An antibody Fv against a carrier domain-containing protein

The starting design was an antibody Fv that sat across a loop and the adjoining helix of its target, a carrier domain-containing protein. All structures and binding outcomes here came from computer prediction, and none was measured in an experiment.

Target sequence: MSLTHGKLIGYLRESLNIAHADSESELFSSGLLDSVSMVNLLAFVEQTTGLAIRAEDVTLENFDTPSRIIRFAEASA

Starting design: VH: EVQLVESGGGLVQPGGSLRLSCAASGFTLSRYEMHWVRQAPGKGLEWVASILTGSGSTSYADSVKGRFTISADTSKNTAYLQMNSLRAEDTAVYYCARNGFGEAPFGLDYWGQGTLVTVSS VL: DIQMTQSPSSLSASVGDRVTITCRASQSSLYLLAWYQQKPGKAPKLLIYSTGSRPSGVPSRFSGSRSGTDFTLTISSLQPEDFATYYCQQLGSSSGGRFTFGQGTKVEIK

Residues are numbered sequentially along each chain, not by an antibody scheme. Heavy Arg31, Leu52 and Ser57 met the target loop between Ser29 and Asp34. Heavy Glu33 and Asn99 hydrogen-bonded to target Ser35 at the start of the helix. Heavy Phe101 and Phe106, in CDR-H3, covered a hydrophobic patch around target Met38, while the light chain reached target Val39, Leu42, Ala55 and Val58.

Trial 1 combined heavy Arg31→Leu and Leu52→Tyr. The arginine had hydrogen-bonded to the backbone of target Ser29, and the leucine had rested against target Gly31, Leu33 and Asp34. The variant was dropped, as it was predicted to bind far worse. It could not be placed reliably on the target. Losing the hydrogen bond or crowding the loop with a ring could each have been responsible.

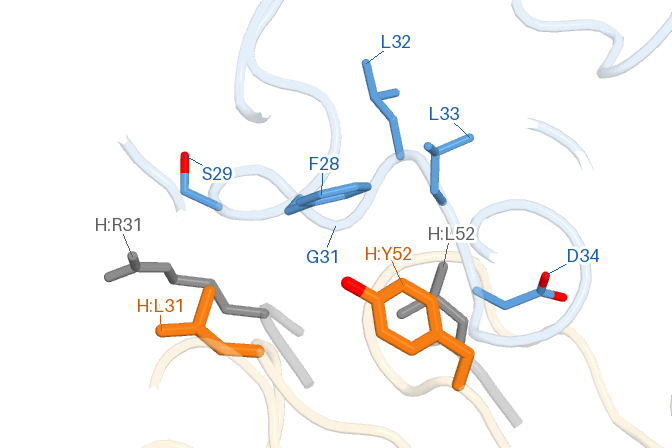
Heavy Arg31→Leu and Leu52→Tyr near target Ser29, Gly31 and Asp34, with old side chains gray, new ones orange and target residues blue. In every panel, a dashed line is a polar contact in that particular model; a bond that most other predictions lack is treated as absent in the text.

Trial 2 made heavy Phe101→Met, replacing a ring that touched target Phe28, Met38, Val58, Thr59 and Leu60. The binder ended up with better predicted binding and became the running best. Met101 kept only Phe28, but heavy Pro105 now met Phe28 and Leu60, and heavy Phe106 traded Val39 and Leu42 for Phe28. Heavy Arg31 lost its hydrogen bond. The flexible methionine probably let its neighbors settle onto the patch.

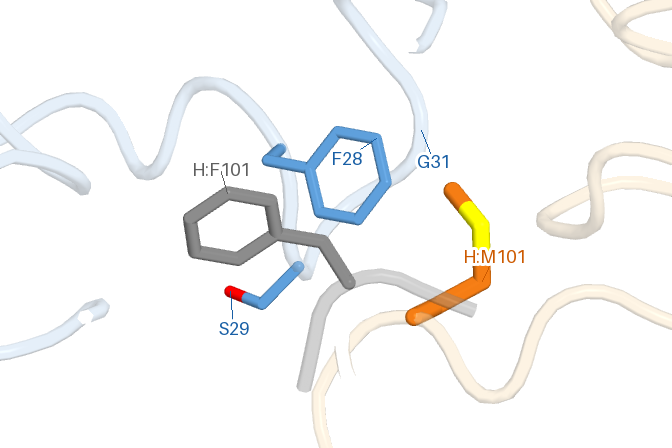
Heavy Phe101→Met beside target Phe28, with the old binder laid onto the new pose.

Trial 3 paired heavy Asn99→Lys with light Ser50→Arg. The asparagine had bonded to target Ser35, and the serine had grazed target Ala55 and Val58. The binder bearing both fell far short of the running best in the prediction. Arg50 bonded to the backbone of target Ala55, Glu56 and Val58, but Lys99 lost the Ser35 bond, and heavy Met101 and Pro105 left Phe28 and Leu60, respectively. New bonds at the edge apparently could not repay losses at the center.

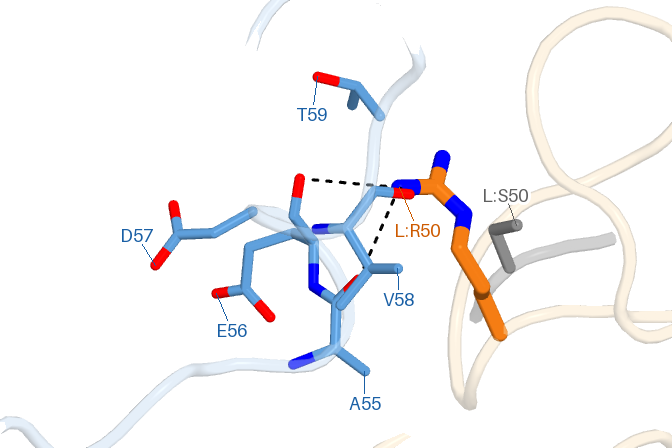
Light Ser50→Arg beside target Ala55, Glu56 and Val58.

Trial 4 tried heavy Arg31→Leu with Phe106→Leu. Arg31 by then only brushed target Ser30 and Gly31, while Phe106 lay against target Phe28 and Met38. The computed call was far worse. No dependable pose emerged, as in the earlier pairing with Leu31, although the shrinking of Phe106 could equally have been the cause.

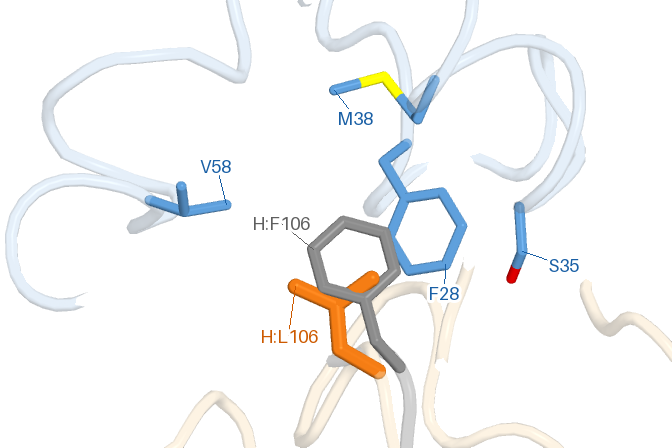
Heavy Phe106→Leu near target Phe28 and Met38, with the variant laid onto the earlier design's pose.

Trial 5 joined heavy Phe106→Leu to Asn99→Trp, altering the contacts with target Phe28 and Met38 and the bond to target Ser35. Under these substitutions, the modelled interface became far weaker. Trp99 touched Ser35 without bonding to it, Leu106 kept only Met38, and heavy Pro105 also lost Phe28. Either the missing bond or the uncovered ring could explain the decline.

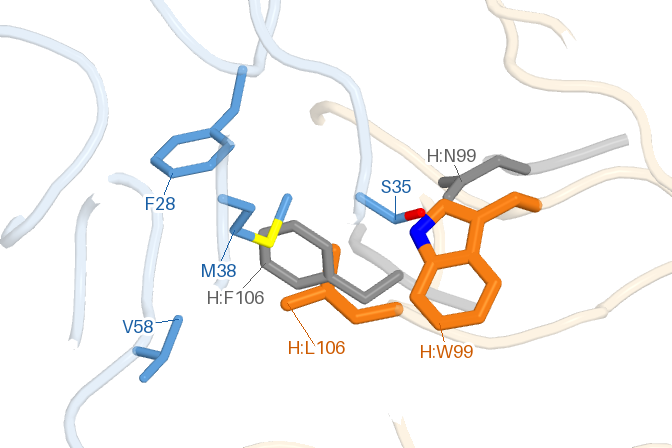
Heavy Asn99→Trp and Phe106→Leu near target Phe28, Ser35 and Met38.

Trial 6 made heavy Gly102→Asp, at a position that skimmed target Ser29 and Leu60. The variant was predicted to bind worse and was dropped. Asp102 made the same faint contacts, and heavy Arg31 regained its Ser29 bond, so the contacts did not explain the result. An unpaired charge near a leucine may have been costly.

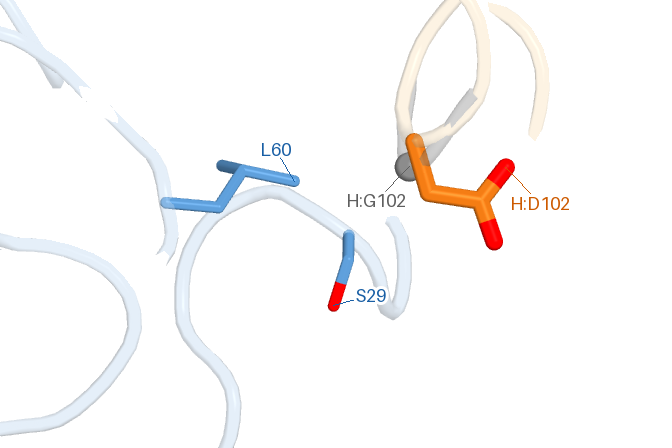
Heavy Gly102→Asp near target Ser29 and Leu60.

Trial 7 introduced heavy Met101→Trp and Pro105→Phe. Both old residues had touched target Phe28, and the proline had also met Leu60. The binder ended up binding far worse in the model. Trp101 kept Phe28 and Phe105 reached target Met38, Val58 and Leu60, but the pose shifted, breaking the bonds from heavy Ser57 to Asp34 and heavy Asn99 to Ser35. The added bulk probably pushed the binder off these polar anchors.

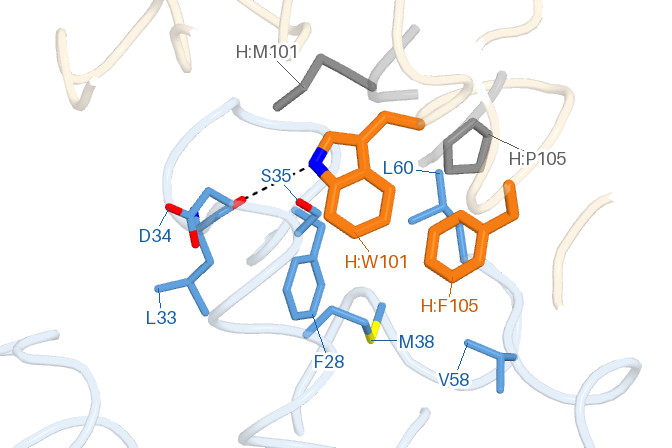
Heavy Met101→Trp and Pro105→Phe near target Phe28, Met38, Val58 and Leu60.

Trial 8 combined heavy Glu33→Lys and Gly102→Tyr. Glu33 had bonded to both the backbone and side chain of target Ser35, despite lying near the like-charged Asp34; Gly102 had hardly met target Ser29 and Leu60. The resulting binder was predicted to underperform the running best by a wide margin. Its position on the target was uncertain. Lysine might seem a better neighbor for Asp34, but it cannot accept hydrogen bonds as glutamate does. The bulky tyrosine may also have interfered.

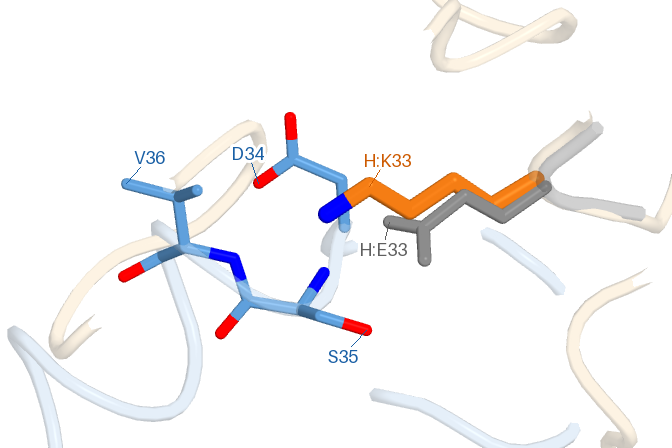
Heavy Glu33→Lys near target Asp34 and Ser35, with the variant laid onto the earlier design's pose.

Trial 9 paired heavy Ser59→Ile with light Tyr31→Phe. The serine had brushed target Val36, while the tyrosine had lain along target Val39, Leu42 and Glu46, bonding to the glutamate. The predicted call was no real difference, and the running best stayed. Ile59 settled against Val36, and Phe31 kept the packing without the bond. These changes either mattered little or offset each other.

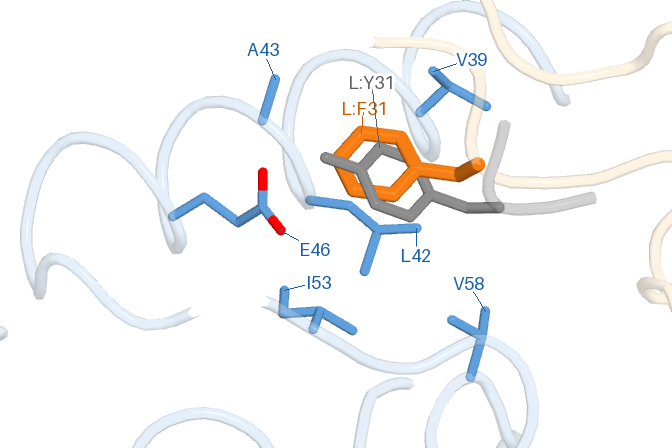
Light Tyr31→Phe beside target Val39, Leu42 and Glu46.

Trial 10 made heavy Gly54→Arg, where there had been no steady contact, and light Leu91→Met, which had grazed target Val39. Under this pair, the predicted interface became stronger, and both were carried forward. Arg54 bonded to the backbone and side chain of target Ser30 and lay over Gly31 and Leu32, while Met91 remained marginal. The arginine's reach to the loop was the likelier cause, though it was not tested alone.

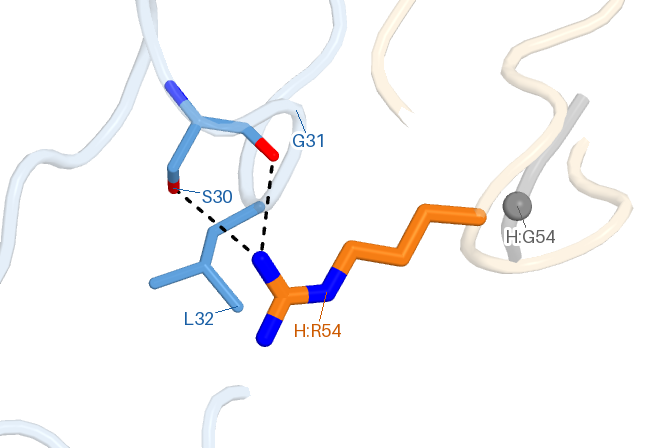
Heavy Gly54→Arg beside target Ser30, Gly31 and Leu32.

Trial 11 made heavy Thr53→Ser and Ser55→Arg, at CDR-H2 positions with no lasting target contact. The variant was a keeper, predicted to bind better, and became the running best. Ser53 stayed clear, but Arg55 formed a salt bridge with target Asp34, bonded to the backbone of Leu16 and Leu32, and lay along Leu32 and Leu33. Heavy Arg54 lost its bond to the Ser30 side chain. Arginine's fit to an acid flanked by backbone carbonyls probably drove the pair's gain.

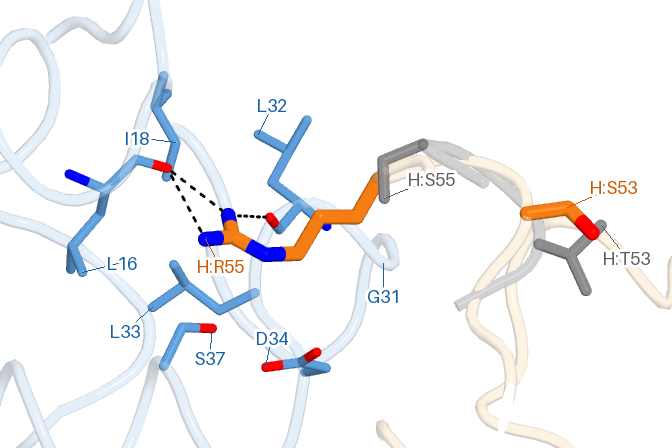
Heavy Thr53→Ser and Ser55→Arg near target Leu16, Leu32 and Asp34.

Trial 12 changed heavy Leu52→Asn, replacing a side chain set against target Gly31 and Asp34. The binder ended up with worse predicted binding. Asn52 bonded to the backbone of target Leu33 but lost Gly31, and heavy Pro105 left Leu60. Leucine's nonpolar fit seemed worth more than the new hydrogen bond.

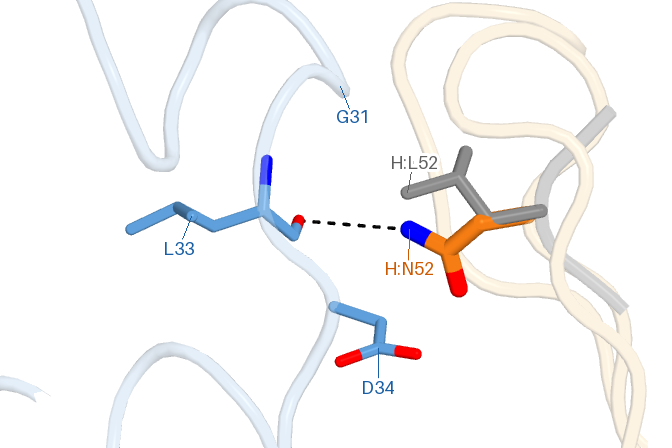
Heavy Leu52→Asn beside target Gly31, Leu33 and Asp34.

Trial 13 combined heavy Arg54→Asp and light Phe99→Leu. The arginine had held the target loop from Ser30 to Leu32, and the phenylalanine had covered target Ser35 and Val36. The binder bearing them was predicted to trail the running best badly. Asp54 only skimmed the loop, Leu99 lost steady contact, and heavy Met101 moved from Phe28 to Met38. Both replacements were probably too short, and aspartate cannot donate a bond to a backbone carbonyl.

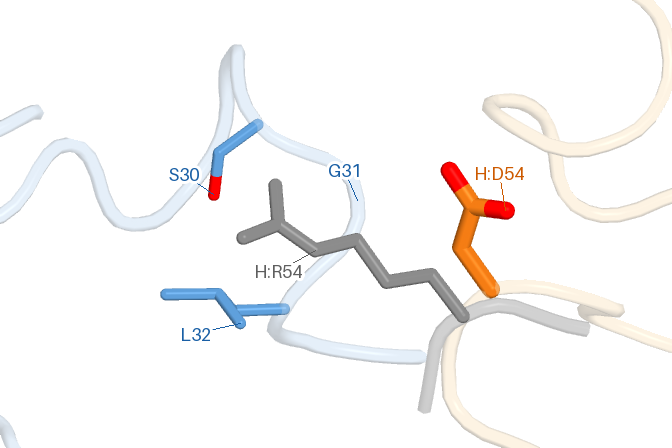
Heavy Arg54→Asp near target Ser30, Gly31 and Leu32.

Trial 14 made light Tyr31→Leu and Phe99→Tyr. Tyr31 had touched target Leu42 and bonded to Glu46, and Phe99 had rested on target Ser35 and Val36. The computed call was about the same, so neither was kept. Tyr99 preserved the ring's contacts, Leu31 lost steady contact, and light Ser50 gained a bond to the backbone of target Val58. Together with trial 9, this suggested that the Glu46 bond was dispensable.

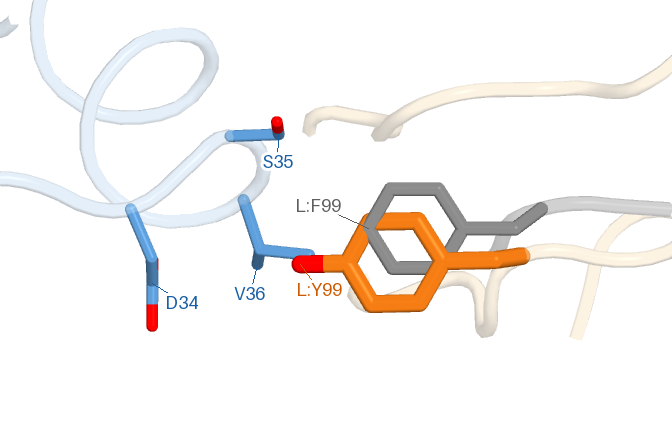
Light Phe99→Tyr beside target Ser35 and Val36.

Trial 15 paired heavy Met101→Asp with Phe106→Tyr. Both old residues had met target Phe28, and Phe106 also touched Ser35 and Met38. Under these substitutions, the predicted interface became far weaker. Asp101 merely grazed target Leu60, and Tyr106 kept Ser35 and Met38 but lost Phe28. Added charge and polarity probably suited this hydrophobic patch poorly.

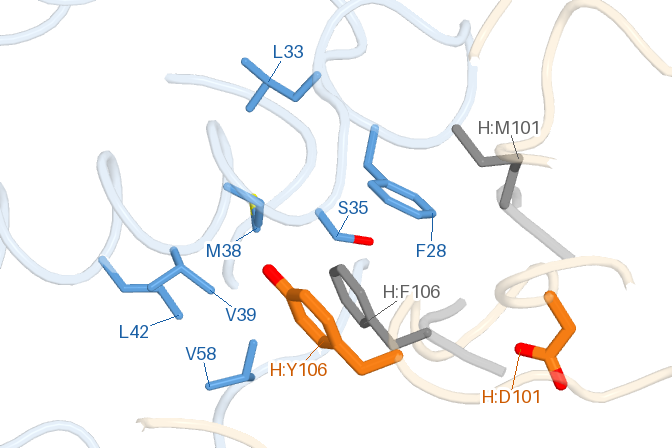
Heavy Met101→Asp and Phe106→Tyr near target Phe28, Ser35 and Met38.

Trial 16 made heavy Gly102→Gln, at the position lightly touching target Ser29 and Leu60. The variant brought no predicted gain or loss and was not kept. Gln102 lay against Ser29, while heavy Arg55 lost its salt bridge to Asp34. There was evidently room for a side chain, so the earlier aspartate's problem may have been its charge.

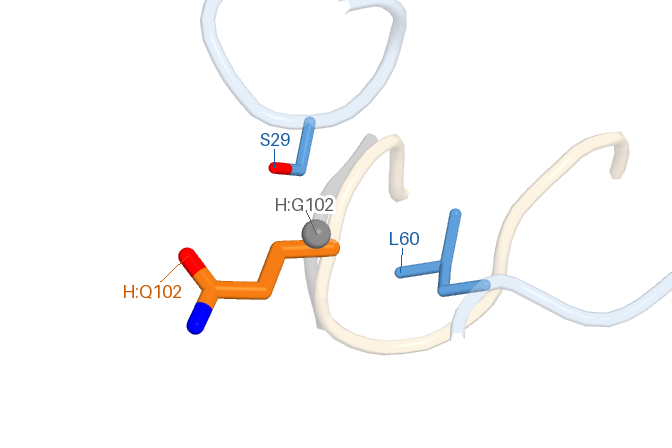
Heavy Gly102→Gln near target Ser29 and Leu60.

Trial 17 combined heavy Met101→Tyr and light Ser50→Phe. The methionine had touched target Phe28, and the serine had brushed target Val58. The binder ended up far worse in predicted binding. Tyr101 left Phe28 for Met38 and a bond to the Leu33 backbone, and Phe50 met target Leu42, Ala55 and Val58. Heavy Pro105 lost Phe28, and heavy Arg31 lost its Ser29 bond. The rings may have displaced CDR-H3, though neither could be blamed alone.

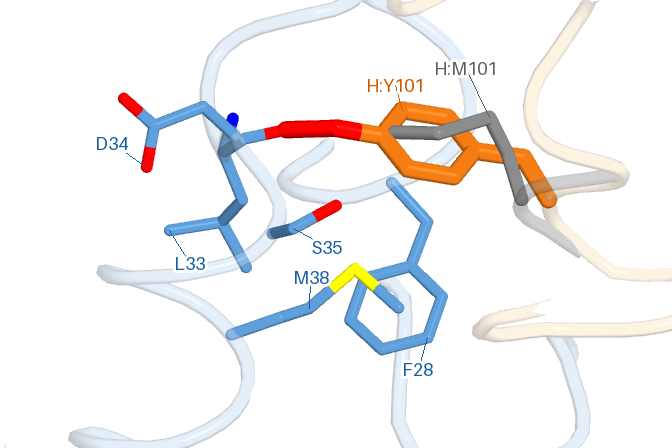
Heavy Met101→Tyr near target Phe28, Leu33 and Met38, with the old binder laid onto the new pose.

The overall best was the design from trial 11, carrying heavy Thr53→Ser, Gly54→Arg, Ser55→Arg and Phe101→Met, plus light Leu91→Met. It was predicted to bind far better than the start, with a confidently modelled interface.

Final design: VH: EVQLVESGGGLVQPGGSLRLSCAASGFTLSRYEMHWVRQAPGKGLEWVASILSRRGSTSYADSVKGRFTISADTSKNTAYLQMNSLRAEDTAVYYCARNGMGEAPFGLDYWGQGTLVTVSS VL: DIQMTQSPSSLSASVGDRVTITCRASQSSLYLLAWYQQKPGKAPKLLIYSTGSRPSGVPSRFSGSRSGTDFTLTISSLQPEDFATYYCQQMGSSSGGRFTFGQGTKVEIK

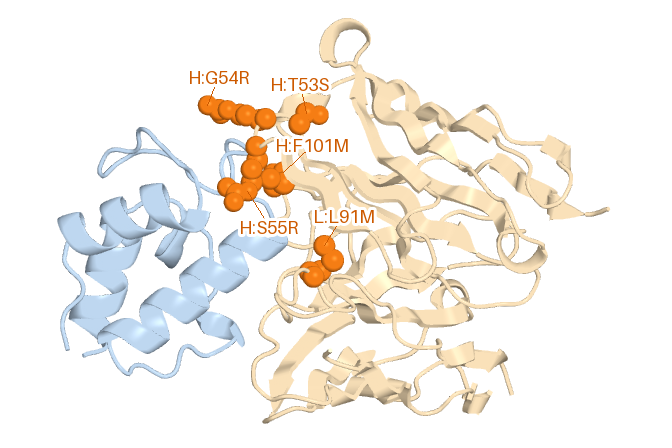
The whole final complex, with the target pale blue, the binder pale orange and side chains differing from the start as orange spheres.

The predictions favored a binder that held three neighboring parts of this target. Along the loop from Ser30 to Asp34, they favored long, positively charged hydrogen-bond donors at heavy 54 and 55, with leucine at heavy 52. At target Ser35, they favored keeping heavy Glu33 and Asn99 as bonding partners, with an aromatic ring at light 99. Over target Phe28, Met38 and Leu60, they favored flexible heavy Met101 beside Pro105 and Phe106. Light 31 and heavy 59 appeared more tolerant. The things to avoid, mostly inferred from paired substitutions, were extra bulk or acidic residues in CDR-H3, leucine at heavy 31, and new peripheral contacts made at the expense of target Ser35 or Phe28.